Nanobody design against a Prevotellaceae HEAT repeat protein

A glutamine on one helix of the target sat within reach of all three complementarity-determining regions (CDRs) of the starting nanobody, flanked by acidic side chains and methionines. The target was a HEAT repeat domain-containing protein from Prevotellaceae.

Its sequence, possibly a single domain, was: MSTNIKKKRLLDIAILCEQDGDTCQAASLYGDILMAESPTTIKQILNSPNDNTILNQAYQGLLRMAASKDECTWEMASQILGDLRAMFG

The nanobody began as: EVQLVESGGGLVQAGGSLRLSCAASGRTVSDLSVGWFRQAPGKERTFVARIFRGSDYTYYADSVKGRFTISRDNAKNTVYLQMNSLKPEDTAIYYCAANEGTRGTPWKDYWGQGTQVTVSS

Modelled complex:
Amino acid sequence: MSTNIKKKRLLDIAILCEQDGDTCQAASLYGDILMAESPTTIKQILNSPNDNTILNQAYQGLLRMAASKDECTWEMASQILGDLRAMFG
Amino acid sequence: EVQLVESGGGLVQAGGSLRLSCAASGRTVSDLSVGWFRQAPGKERTFVARIFRGSDYTYYADSVKGRFTISRDNAKNTVYLQMNSLKPEDTAIYYCAANEGTRGTPWKDYWGQGTQVTVSS
């Protein structure tokens, strides 16, 4: 409960940053939500995208940021996505 | 060909400090996004920290924020991980990894062979 409340607050902030045009910071915040999870949990999200809506929304946020023309935003999101995959080994 | 060599690991008491080095060859380290990962025996590899290419922007796992600092020394072609306030749960083999790529190209990943960090109580 408490952990999901903290993640929801981070997700709301990330969405607001994205809407306000602070997309590099939005990418970093989406990453914070996901990087707090174990590799097993991340693998489950990637295989079952409808499980755990907060984590799936953060992952979809990273995917949107990885398509950004802004260099900071693209590099941040792309490297975080790569780091998530690197944890699978 | 890019090669990465980690060094600086060892045995340290809880509360102590270590600095790990990741020396790069074959490419200028400022052209690489360099990260640190760690893996304890019997556990999955986890992310620790990343320094992005072309800038000094950094990114940390929550478990190490405020205790670890990643930095780059372009003159020595080396990335450092300064680890302060070490805890027994920081015990792991630490790997540096580097990435390069642009939009529309496959990821190119390079890994070192690791350096052991052991934190005793």

All structures and binding effects came from computation, and none was measured. Residues are numbered sequentially along each chain, without antibody numbering conventions. Each variant was made from, and compared with, the best design so far, the incumbent.

The first variant combined G54S in CDR2 with T105E in CDR3, and predicted affinity rose, so both were kept. Neither original residue had a steady contact. Ser54 only grazed the target's Glu75, and Glu105 found no lasting partner. Elsewhere, binder Arg103 gained a salt bridge to target Glu71, while binder Glu44 lost a hydrogen bond to target Thr40. The benefit may have been indirect, and neither replacement could be credited alone.

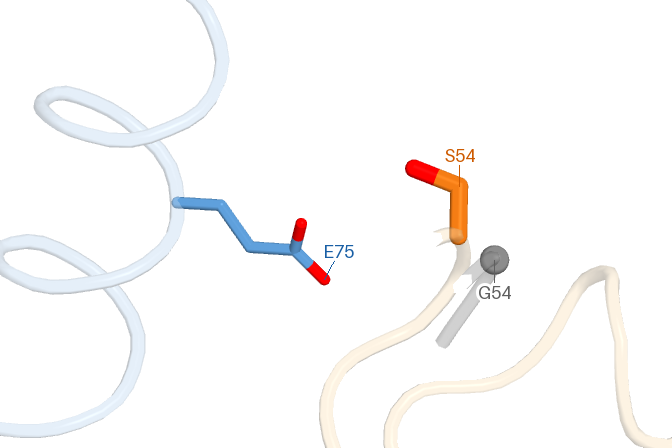
G54S is shown beside target Glu75, with the old residue gray, the new one orange and the target blue. In every panel, a dashed line is a polar contact in that particular model; only those that persist from model to model count as bonds in the text.

Next came N99T in CDR3, which underperformed in silico. Asparagine had hydrogen-bonded to the target's central glutamine, Gln79, whereas threonine merely rested against it. The salt bridge from binder Arg103 to target Glu71 also disappeared, so lost polar contacts were a plausible cause.

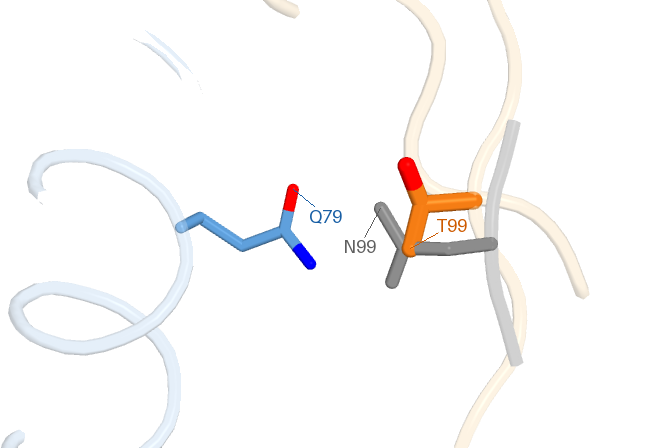
N99T is shown beside target Gln79.

R103P, further along CDR3, was predicted to destabilize the complex. Arginine had hydrogen-bonded to the backbone of Ser68 and Lys69 in a target loop, lain against Lys69 and Trp74, and paired with Glu71. Proline, with neither charge nor a hydrogen-bond donor, kept only the Trp74 contact.

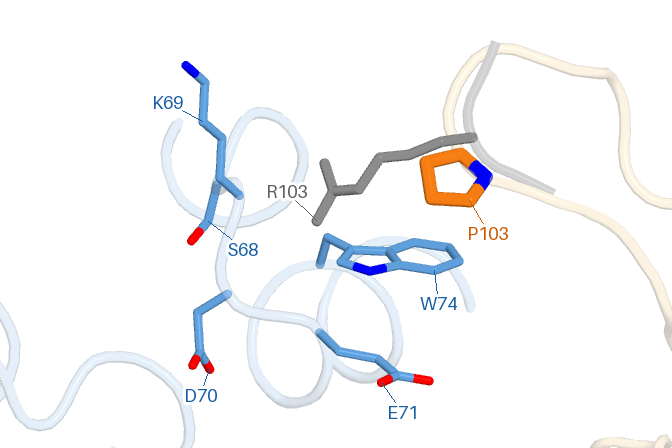
R103P is shown with target Ser68, Lys69, Glu71 and Trp74.

With R103Q, predicted affinity also fell. Glutamine still touched the target's Trp74 and bonded to its backbone, now at Ala66 and Ser68, but lost Lys69 and the Glu71 salt bridge. Neutral hydrogen bonding apparently could not replace arginine's reach and charge.

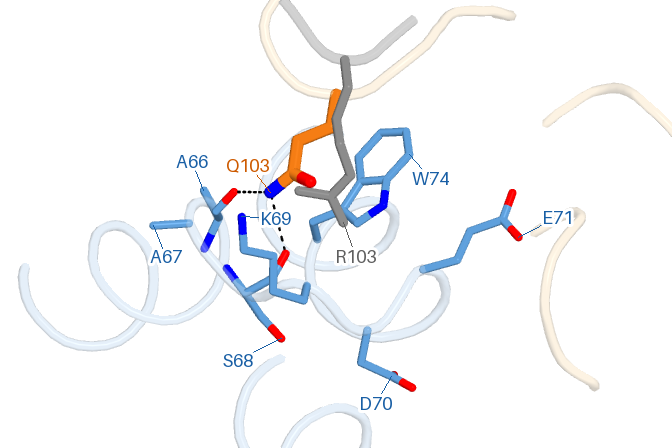
R103Q is shown with target Ala66, Ser68, Glu71 and Trp74.

R50Y, in CDR2, underperformed by a wide margin in silico. Arginine had lain against the target's Gln79 and Asp83, hydrogen-bonding to the former and forming a salt bridge with the latter. The variant could not be placed reliably on the target, so its contacts were unknown, though a neutral ring could not have supplied that salt bridge.

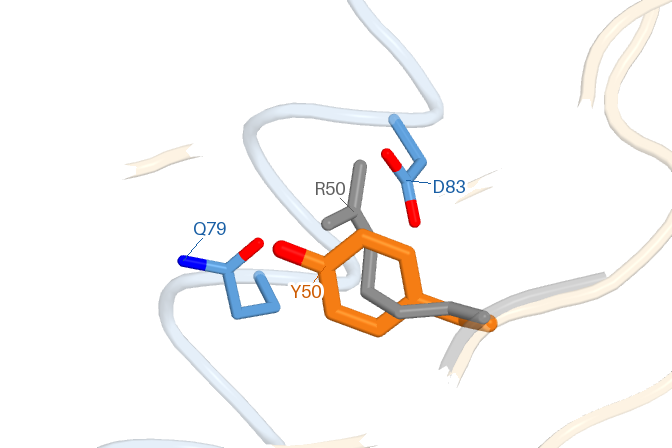
R50Y is overlaid on the earlier design's pose, near target Gln79 and Asp83.

R50K retained the positive charge, and predicted affinity fell sharply. Again no trustworthy pose emerged. Charge alone seemed insufficient: engaging target Gln79 and Asp83 probably required arginine's longer side chain and flat guanidinium group.

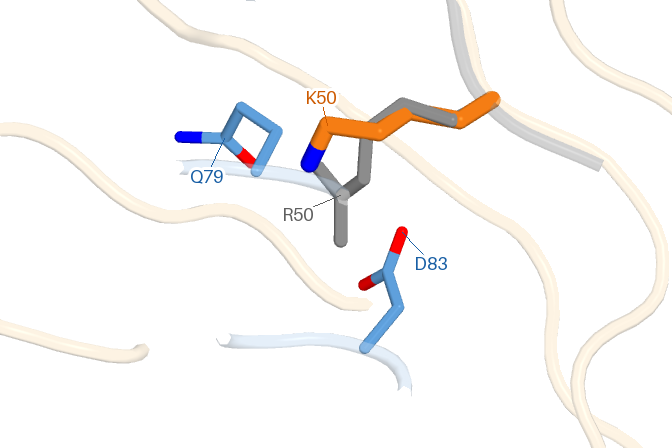
R50K is overlaid on the earlier design's pose, near target Gln79 and Asp83.

The CDR3 replacement D109Y was predicted to stabilize the complex and joined the incumbent. Aspartate had made no persistent contact. Tyrosine hydrogen-bonded to the target's Gln79 and Asp83 and to the backbone of Gly82 and Asp83, while settling against Gly82 and Ala86. Those small helix residues plausibly left room for a ring, and removing a negative charge near Asp83 may have helped. On the binder, Tyr59 also gained contact with target Gly31 and Trp107 a hydrogen bond to target Ser78, while Arg50 lost its hydrogen bond to target Gln79.

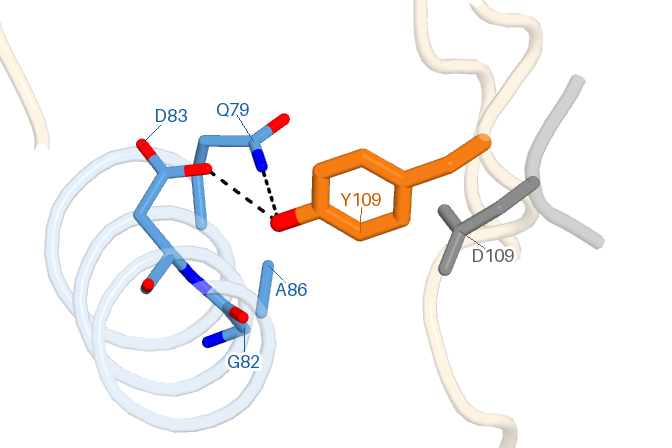
D109Y is shown with target Gln79, Gly82, Asp83 and Ala86.

Pairing S54R with R103P lowered predicted affinity greatly. Ser54, by now hydrogen-bonded to target Glu75, gave way to an arginine that only brushed target Glu71. Proline again kept the target's Trp74 but surrendered the bonds to its loop backbone. That echoed the earlier proline result, although the share due to S54R was not isolated.

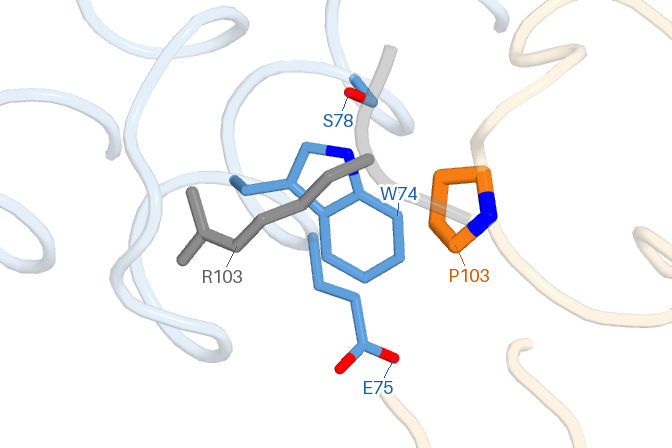
R103P is shown near target Trp74, Glu75 and Ser78, with the old binder overlaid on the new pose.

R53W, in CDR2, was predicted to destabilize the complex severely. Arg53 had held the target's Glu75 through a salt bridge and a backbone hydrogen bond, while tryptophan simply leaned on it. Binder Trp107 also lost its hydrogen bond to target Ser78. Aromatic bulk appeared a poor substitute for a complementary charge.

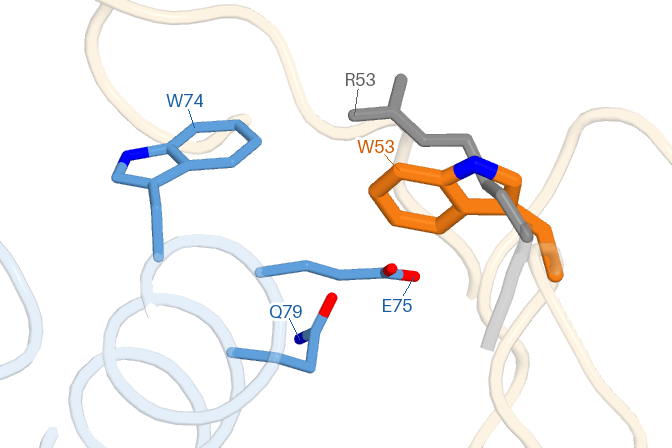
R53W is shown with target Trp74, Glu75 and Gln79.

F52Y and Y59F together added one hydroxyl to CDR2 and removed another, and the variant underperformed in silico. Tyr52 touched the target's Glu75, Met76 and Gln79, just as phenylalanine had. Phe59 preserved the ring's packing but lost the hydrogen bonds to target Asp32 and the backbone of Gly31 and Asp32. The missing hydroxyl was a likely cause, but F52Y could have contributed, and binder Ser33 also lost its bond to target Gln79.

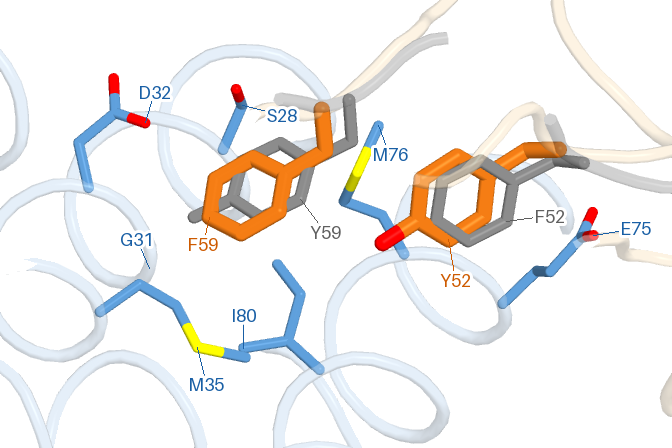
Y59F and F52Y are shown with target Gly31, Asp32, Met35, Glu75 and Met76.

With F52W, predicted affinity dropped steeply. Phenylalanine had nestled among the target's Glu75, Met76 and Gln79, whereas the tryptophan variant had no dependable pose. The larger ring may not have fitted, though there were no reliable contacts to confirm this.

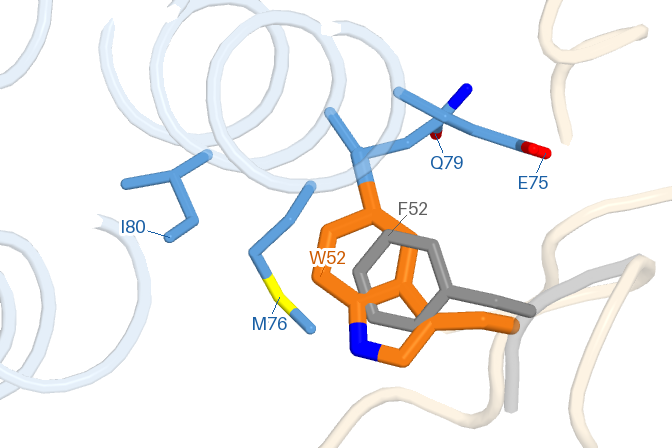
F52W is shown with target Glu75, Met76, Gln79 and Ile80.

The variant carrying R50T and R103Y underperformed heavily in silico. It removed both the arginine paired with target Asp83 and the one bonded to the target's Ser68 and Lys69, and its placement was uncertain. Given the earlier replacements at these positions, either loss could have mattered.

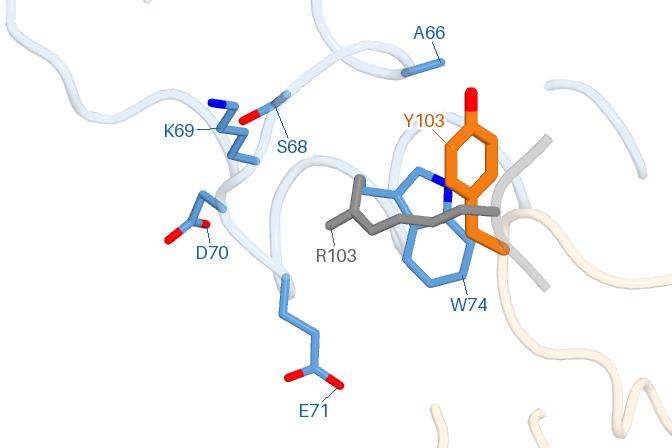
R103Y is overlaid on the earlier design's pose, near target Ser68, Lys69, Glu71 and Trp74.

Y57R in CDR2 with N99S in CDR3 outperformed the incumbent in silico, and both were carried forward. Arg57 lay against the target's Cys24, Cys72 and Met76 as tyrosine had, a reminder that arginine offers packing surface as well as charge. Asn99 by then only rested on target Gln79, and serine restored a hydrogen bond. Binder Thr46 gained contact with target Met87, while Ser54 and the Arg53 backbone lost hydrogen bonds to target Glu75. The restored bond may have helped, but neither replacement was tested alone.

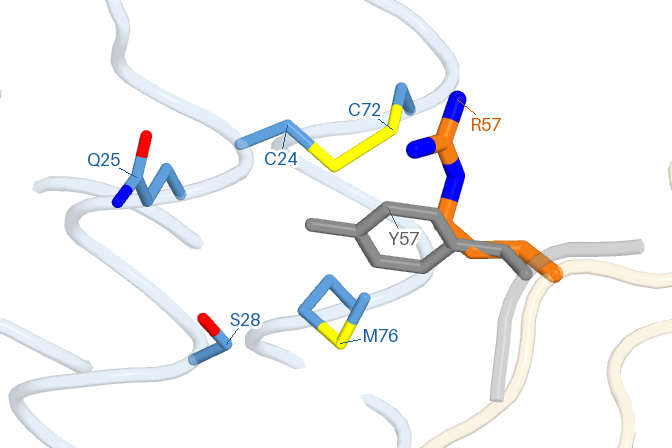
Y57R is shown with target Cys24, Cys72 and Met76.

Combining S33D in CDR1 with R57T was predicted to destabilize the complex strongly. Serine's hydrogen bond to target Gln79 was exchanged for a negative charge close to target Glu75. The short Thr57 lost both target cysteines and scarcely reached Met76. Repulsion and lost packing could both have contributed.

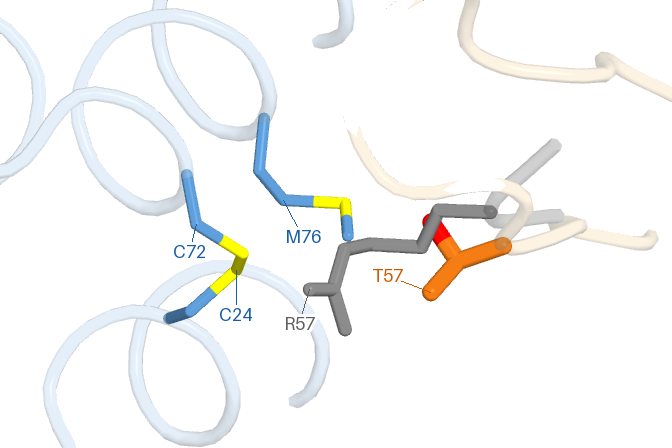
R57T is shown with target Cys24, Cys72 and Met76.

After R57L with Y59M, predicted affinity fell. Leu57 kept the target's Met76 but neither cysteine. Met59 retained target Met35 and Ile80, while losing Ser28, Met76 and the hydrogen bonds to Gly31 and Asp32. Hydrophobic character alone seemed to do only part of the job at these positions.

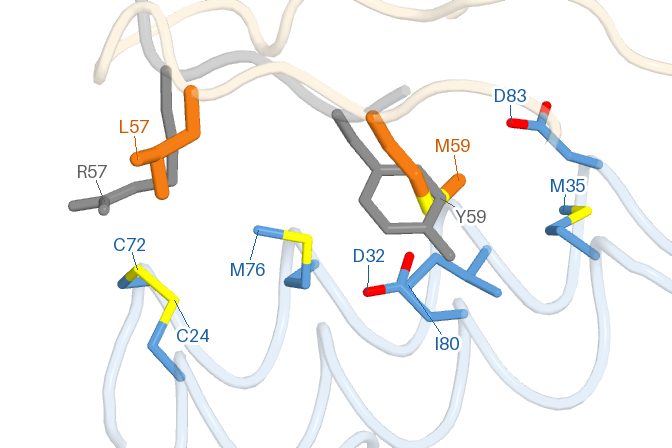
Y59M and R57L are shown with target Cys24, Asp32, Met35, Cys72, Met76 and Ile80.

R53T together with Y109N produced a large fall in predicted affinity. Thr53 hydrogen-bonded to target Glu75 but could not form the salt bridge. Asn109 made no sustained contact where tyrosine had spanned the target helix from Gln79 to Ala86. Both losses fitted earlier results, though their effects could not be separated.

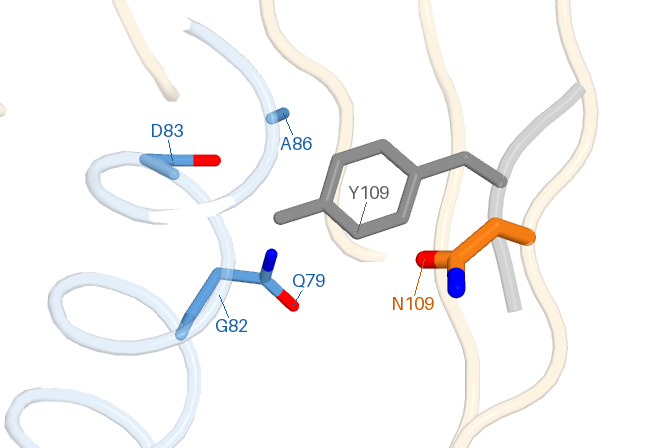
Y109N is shown with target Gln79, Gly82, Asp83 and Ala86.

Y59N alone greatly underperformed in silico. Asparagine still hydrogen-bonded to the target's Asp32, but gave up the backbone bonds and the packing against Ser28, Met35, Met76 and Ile80. A small polar group apparently could not stand in for a ring that bridged target helices.

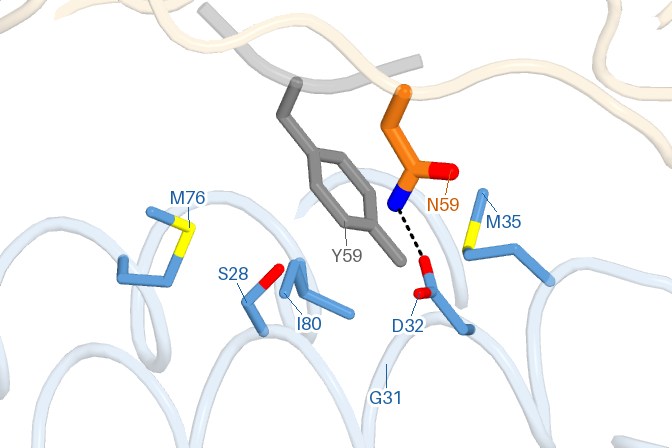
Y59N is shown with target Ser28, Gly31, Asp32, Met35, Met76 and Ile80.

The best design overall carried G54S, Y57R, N99S, T105E and D109Y. It far outperformed the starting nanobody in silico, and its interface was predicted with confidence.

Its sequence was: EVQLVESGGGLVQAGGSLRLSCAASGRTVSDLSVGWFRQAPGKERTFVARIFRSSDRTYYADSVKGRFTISRDNAKNTVYLQMNSLKPEDTAIYYCAASEGTRGEPWKYYWGQGTQVTVSS

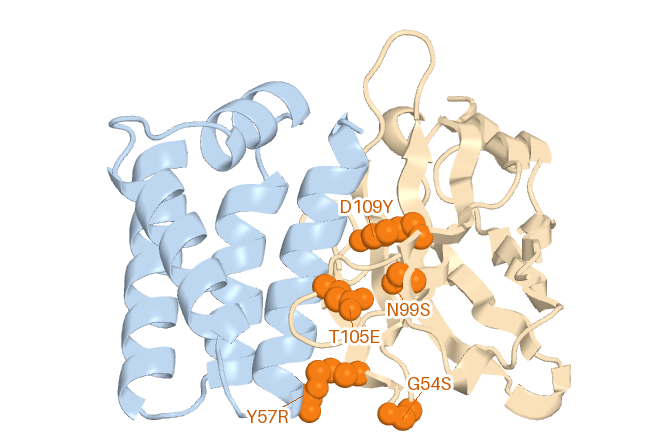
The final complex is shown with the target pale blue, the binder pale orange and side chains that differ from the start as orange spheres.

Taken together, the predictions favored arginines facing the target's acidic helix: binder Arg50 at Asp83, Arg53 at Glu75, and Arg103 at Glu71 and the adjoining loop. Around target Gln79 they favored neutral hydrogen-bonding partners, namely Ser33, Ser99 and Tyr109, with Phe52 packed alongside. Tyrosine suited binder positions 59 and 109, where it combined packing with hydrogen bonds, and position 57 appeared to need enough length to reach the target's cysteines. Framework residues Phe37, Phe47 and Trp111 covered the target's Met35, Ala86 and Met87, although they were never varied.

The predictions argued against replacing the salt-bridging arginines, even with lysine at position 50, against tryptophan at 52, and against a small polar residue at 59. Less directly, since the evidence came from paired replacements, they disfavored removing the Tyr59 hydroxyl, shortening residue 57, or placing an acid at position 33 beside the target's Glu75.